A tryptophan on one helix of the target, a bacterial SIS domain-containing protein, is the most distinctive residue of this site. Small alanines lie beside it, with charged side chains and a phenylalanine farther out.

Target sequence: MTASLEEEMAAHFAMNAEMRARLPDIIAIADAIWQNVCAGGCVYLFGNGGSAAEALHFSGELIGRYKSNRRPLPATCLSADVSALTCIGNDFSFDAVFARQVTALAGPQDIVIAFSTSGRSENIRSGIAAAWAKGAKTVLFTGQNGAEIAKDCSLAFISPHTMTARIQEMHQLAMHLICARLETLVAESENV

Starting binder, a helical minibinder of 64 residues: VTEEEKAERKRKIRMLAYAYEALKKDAERAKKRGNERVREWLEEEAEEVGEIYRREVEADKRDS

All structures and outcomes here are computed predictions, unconfirmed by experiment.

The binder's first helix makes most of the starting interface, running from the target's Trp132, past Ala129 and Ala133, to the region around Phe92 and Ser93. Every target residue named below is numbered 90 or higher, and lower numbers belong to the binder. Each trial makes one or more swaps in the working design, meaning the best design so far, and is judged against it.

## Trial 1: Positions 8 and 45

Does phenylalanine in place of Glu8, with glutamine in place of Glu45, favour binding or disfavour it? The pair is predicted to disfavour it strongly, and is dropped.

Glu8 rests against the target's Trp132 and hydrogen-bonds to Ser154. Phenylalanine still meets the tryptophan but cannot make that bond, and the binder's Arg14 also loses its hydrogen bond to the Lys151 backbone. Position 45 only grazes Thr103 either way. The lost polar contacts are the likely cause, though neither swap is tested alone.

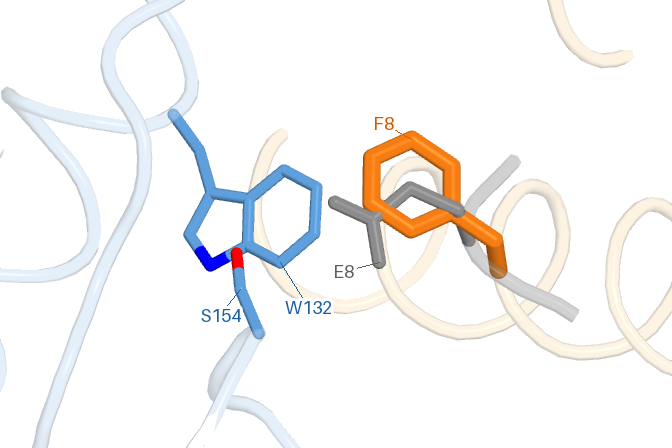
Phenylalanine in place of Glu8, with the old side chain gray, the new one orange, and the target's Trp132 and Ser154 blue. Throughout, dashed lines are the polar contacts of just the one model drawn; only those that persist from model to model count as bonds in the text.

## Trial 2: Position 60

If we introduce glutamate in place of Asp60, does binding go down? No, predicted binding holds steady, and the working design stays as it is.

Neither side chain makes lasting contact with the target from this spot on the second helix, and the charge is unchanged.

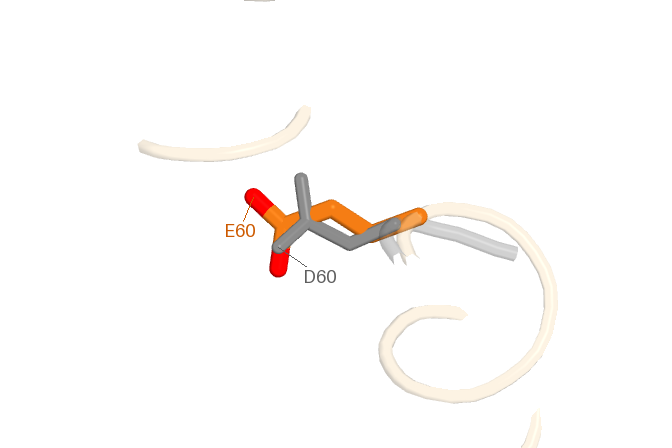
Glutamate in place of Asp60, with no target residue near enough to draw.

## Trial 3: Position 12

Does arginine in place of Lys12 make the binder–target association less stable? Yes, the modelled association becomes less stable, so lysine stays.

Both side chains lie against the target's Trp132, and arginine adds a hydrogen bond to its backbone. These contacts do not explain the loss, but they show that an extra hydrogen bond need not improve a design.

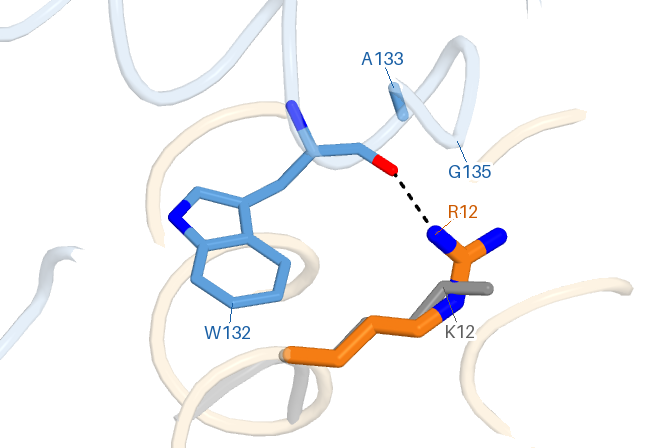
Arginine in place of Lys12, beside the target's Trp132, Ala133 and Gly135.

## Trial 4: Positions 12 and 15

Say we put phenylalanine in place of Lys12 and tyrosine in place of Met15. Gain, loss, or no real change in binding? A large predicted loss, and neither swap is kept.

Lys12 flanks the target's Trp132, while Met15 nestles among Ile128, Ala129, Trp132 and Asp152. The variant cannot be placed reliably on the target, so its contacts are unknown. Rigid rings may fit poorly where flexible chains bend around the tryptophan.

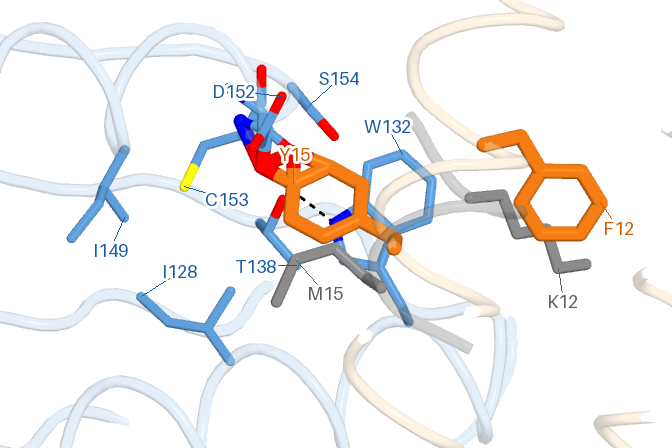
Tyrosine in place of Met15 and phenylalanine in place of Lys12, with target residues including Ile128, Trp132 and Asp152.

## Trial 5: Position 19

Is phenylalanine in place of Ala19 predicted to improve on the working design? Yes, it is an improvement, and the swap is carried forward.

Alanine reaches only the target's Ala129, whereas phenylalanine covers Ala129, Ala130 and Ala133. Such small side chains leave an open, nonpolar surface, which the larger ring probably buries more fully.

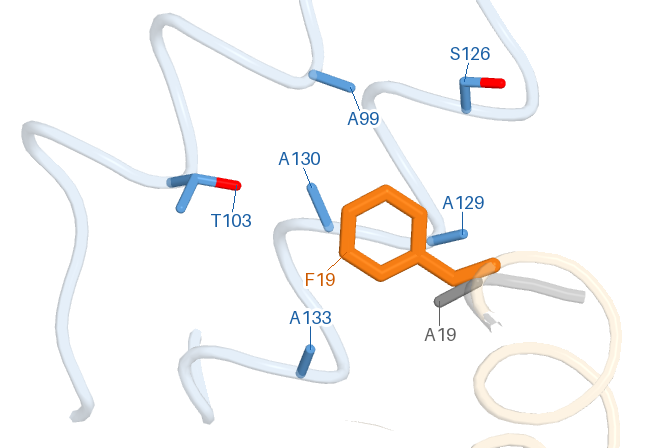
Phenylalanine in place of Ala19, with target residues including Ala129, Ala130 and Ala133.

## Trial 6: Positions 14 and 19

What do lysine in place of Arg14 and methionine in place of Phe19 mean for target engagement? Weaker engagement is predicted, so Arg14 and Phe19 remain.

Lysine preserves the salt bridge to the target's Asp152 but lacks arginine's hydrogen bond to the Lys151 backbone. Methionine covers Ala129 and Ala130 but misses Ala133. Each swap gives something up, and either could account for the result.

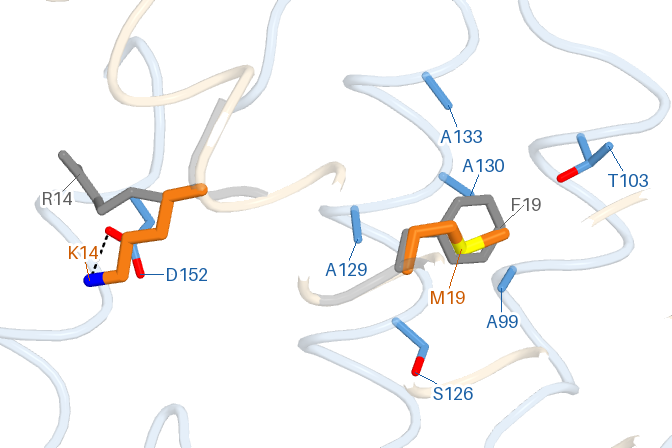
Methionine in place of Phe19 and lysine in place of Arg14, with target residues including Ala129, Ala130, Ala133 and Asp152.

## Trial 7: Positions 8 and 16

Does lysine in place of Glu8, with proline in place of Leu16, favour binding or disfavour it? The prediction heavily disfavours it, and both swaps are discarded.

Glu8 contacts the target's Trp132 and Ser154, and Leu16 sits against Ala133. No trustworthy arrangement emerges for the variant. Proline lacks the backbone hydrogen that a helix needs and may distort the main binding helix, although the charge reversal could also contribute.

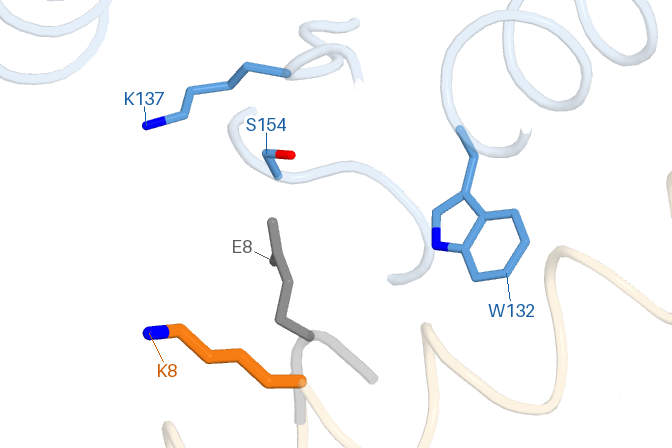
Lysine in place of Glu8, with the target's Trp132, Lys137 and Ser154.

## Trial 8: Position 40

So if we introduce arginine in place of Glu40, does binding go down? No, it is expected to stay about level, and the working design keeps Glu40.

Neither residue settles against the target, which probably explains why even a reversed charge matters so little.

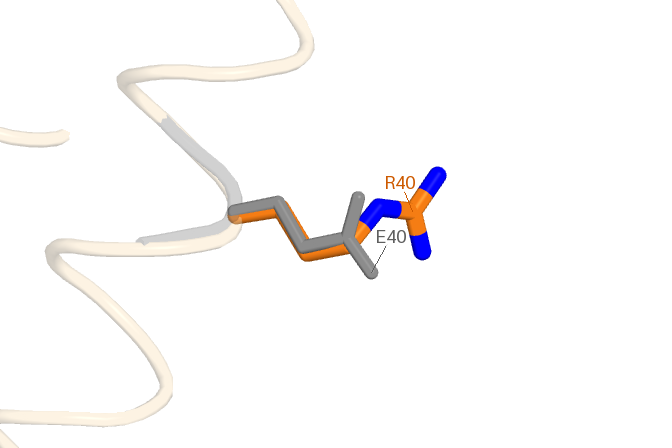
Arginine in place of Glu40, with no target residue close enough to appear.

## Trial 9: Positions 11 and 18

Do aspartate in place of Arg11 and glutamine in place of Tyr18 make the association less stable? Yes, it is computed to be far less stable, and the pair is dropped.

Arg11 lies along the target's Trp132 and Asp152 and hydrogen-bonds to the Lys151 backbone. Tyr18 bonds to Glu122 and leans on Arg125, Ser126 and Ala129. The variant's placement is uncertain, but aspartate might be repelled by Asp152, and glutamine lacks tyrosine's broad ring.

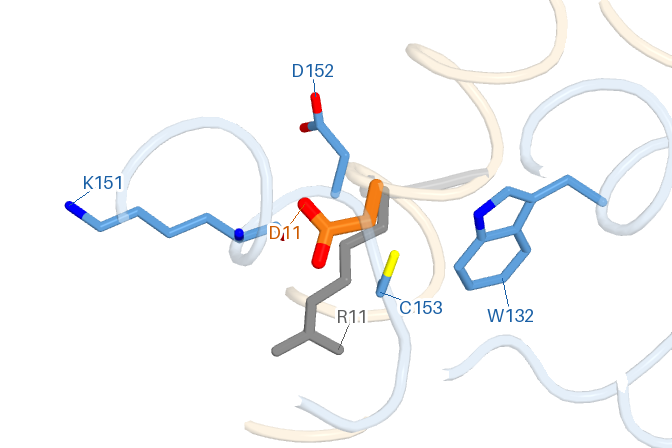
Aspartate in place of Arg11, with the variant laid onto the earlier design's pose beside the target's Trp132, Lys151, Asp152 and Cys153.

## Trial 10: Positions 16 and 18

Say we build in proline in place of Leu16 and histidine in place of Tyr18. Gain, loss, or no real change? A steep loss in predicted binding, leaving the working design unchanged.

Leu16 ordinarily meets the target's Ala133 and Tyr18 reaches Glu122, but this variant gives no dependable contacts to compare. Both variants with Pro16 fare very badly, which fits a disrupted helix. Proline is not isolated in either, however, and the shorter histidine may share the blame.

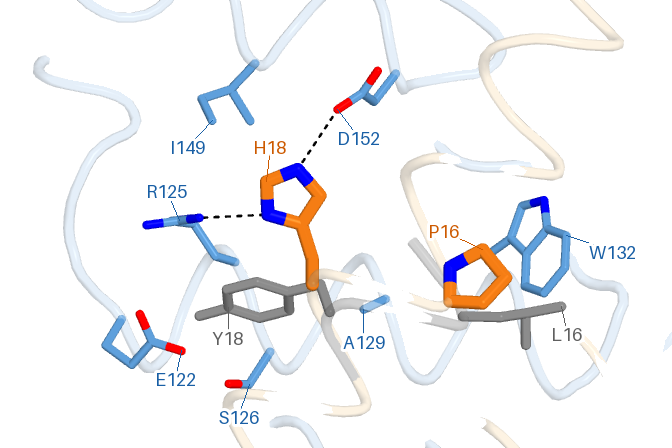
Histidine in place of Tyr18 and proline in place of Leu16, with target residues including Glu122, Arg125, Ala129 and Trp132.

## Trial 11: Position 11

Would phenylalanine in place of Arg11 be a predicted improvement on the working design? No, it is a large step backward, and arginine stays.

The ring still touches the target's Trp132 and Asp152, but the hydrogen bond to the Lys151 backbone disappears, as does the one from the binder's Arg14. This acidic patch, with its accessible backbone, seems to need polar partners as well as packing.

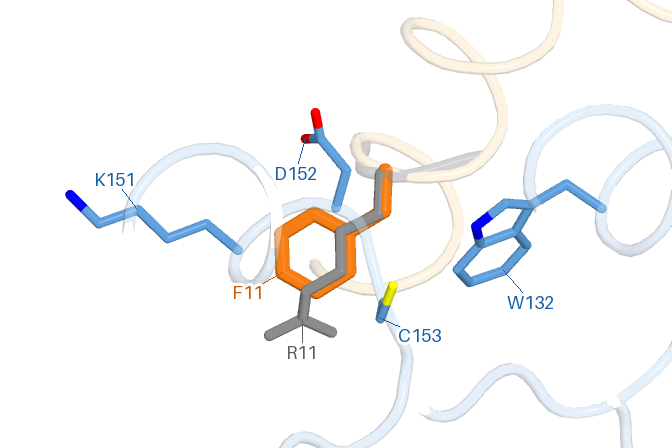
Phenylalanine in place of Arg11, near the target's Trp132, Lys151, Asp152 and Cys153.

## Trial 12: Positions 11 and 15

What happens to target engagement with asparagine in place of both Arg11 and Met15? It is predicted to weaken, so neither swap is kept.

Asn11 retains arginine's contacts, without the charge. Asn15 hydrogen-bonds to the target's Arg125 and the Asp152 backbone but no longer reaches Ile128. Elsewhere, the binder's Arg33 gains a bond to the Asp91 backbone, while Glu8 loses its bond to Ser154 and Arg14 its bond to Lys151. The new polar contacts apparently fail to repay these losses.

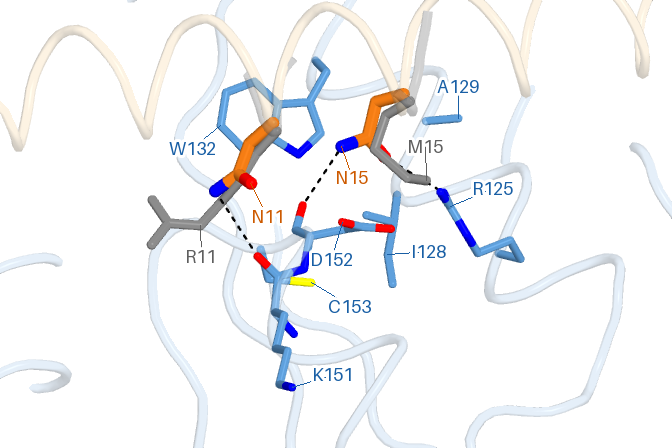
Asparagine in place of both Met15 and Arg11, with target residues including Arg125, Ile128, Trp132 and Asp152.

## Trial 13: Positions 14 and 33

Does methionine in place of Arg14, with lysine in place of Arg33, favour binding or disfavour it? It is predicted to disfavour it, and the working design stands.

Methionine only brushes the target's Asp152, giving up both the salt bridge and the bond to the Lys151 backbone. Lys33 loses a hydrogen bond to the Asn90 backbone and merely skims that region. The missing salt bridge is a plausible cause, but the two effects cannot be separated here.

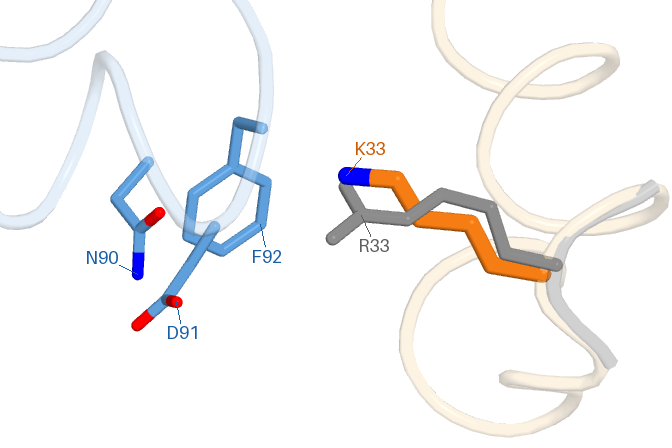
Lysine in place of Arg33, near the target's Asn90, Asp91 and Phe92.

## Trial 14: Positions 38 and 52

If we introduce alanine in place of Val38 and leucine in place of Ile52, does binding go down? No, predicted binding goes up, and both swaps join the working design.

Both sit on the second helix. Alanine has less contact with the target's Phe92 than valine does, while leucine settles against Ala133, which isoleucine hardly reaches. Better coverage of Ala133 may help, as may the greater helix-forming tendency of both new residues, so neither swap can take sole credit.

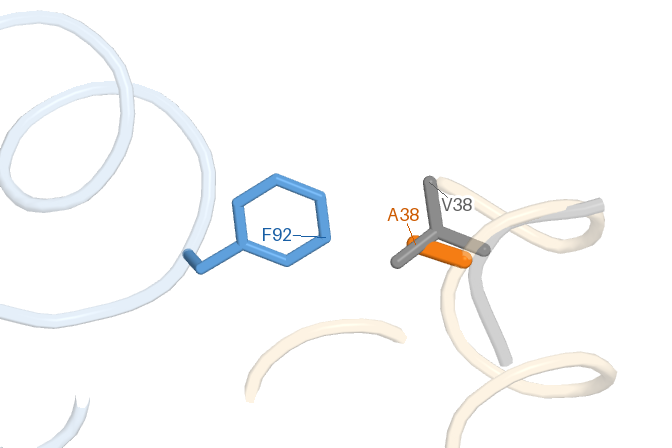
Alanine in place of Val38, beside the target's Phe92.

## Trial 15: Positions 26 and 41

Does glutamate in place of both Asp26 and Trp41 make the association less stable? No, the modelled association becomes more stable, and both swaps are carried forward.

The longer Glu26 keeps the hydrogen bond to the target's Ser93 and now reaches Ala96, though it approaches the like charge of Asp95. The binder's Arg33 also comes to rest on Phe92. Position 41 has no persistent target contact before or after. The added packing may outweigh the repulsion, but an indirect effect of Glu41 remains possible.

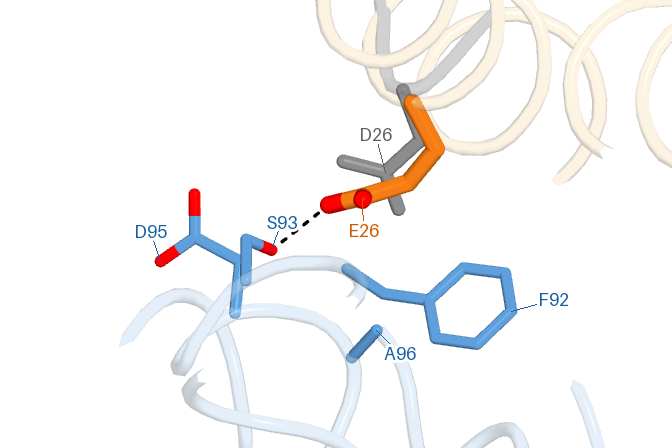
Glutamate in place of Asp26, with the target's Phe92, Ser93, Asp95 and Ala96.

## Trial 16: Position 33

Say we put methionine in place of Arg33. Gain, loss, or no real change in binding? No real change is predicted, and arginine remains.

In the working design, Arg33 lies against the target's Phe92 and hydrogen-bonds to the backbone of Asp91 and Phe92. Methionine makes only glancing contact there. The contacts would suggest a loss, so these interactions at the edge of the site may be worth less than they appear.

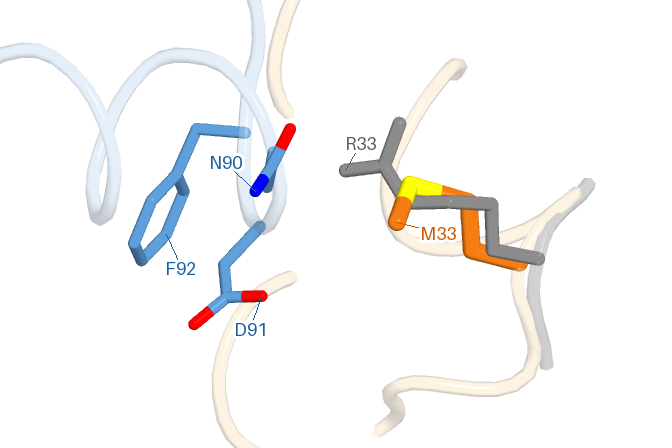
Methionine in place of Arg33, near the target's Asn90, Asp91 and Phe92.

## Trial 17: Position 45

Is glycine in place of Glu45 predicted to improve on the working design? No, the two are roughly equal, and Glu45 stays.

Glycine gives up a faint contact with the target's Thr103, and the binder's Arg33 stops resting on Phe92. Neither contact seems to contribute much.

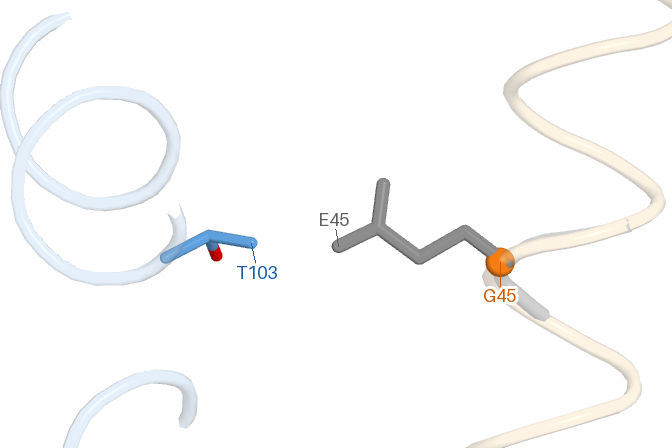
Glycine in place of Glu45, with the target's Thr103.

## What this target wants

The best design overall comes from trial 15. It carries phenylalanine in place of Ala19, glutamate in place of Asp26 and Trp41, alanine in place of Val38, and leucine in place of Ile52. It is predicted to be far better than the start, with a confidently modelled interface.

Final sequence: VTEEEKAERKRKIRMLAYFYEALKKEAERAKKRGNERAREELEEEAEEVGELYRREVEADKRDS

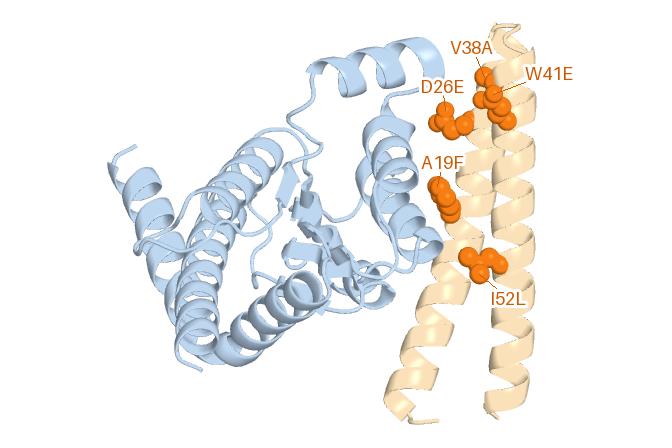
The whole final complex, with the target pale blue, the binder pale orange, and side chains that differ from the start as orange spheres.

The predictions favour an unbroken first helix that surrounds the target's Trp132 with the flexible side chains of Glu8, Arg11, Lys12 and Met15. They also favour polar partners nearby: Glu8 for Ser154, and Arg11 and Arg14 for Asp152 and the Lys151 backbone. Every variant seen to lose the bond from position 14 to that backbone fares worse.

Over the target's Ala129, Ala130 and Ala133, sizeable nonpolar side chains are favoured. Phe19 is the one gain traced to a single swap, and Leu16 and Leu52 adjoin it on Ala133. Tyr18 bonds to Glu122, though its value is tested only alongside other swaps. Farther along, Glu26 and the untested Arg29 hydrogen-bond to Ser93, Arg29 pairs with Asp95, and Leu42 meets Phe92. Positions 33, 40, 45 and 60 tolerate the single swaps tried.

The predictions argue against phenylalanine at position 11 and arginine at 12. Less directly, the paired swaps warn against proline at 16, aromatic rings at 8, 12 or 15, an acid at 11, and shorter side chains at 14, 15 or 18.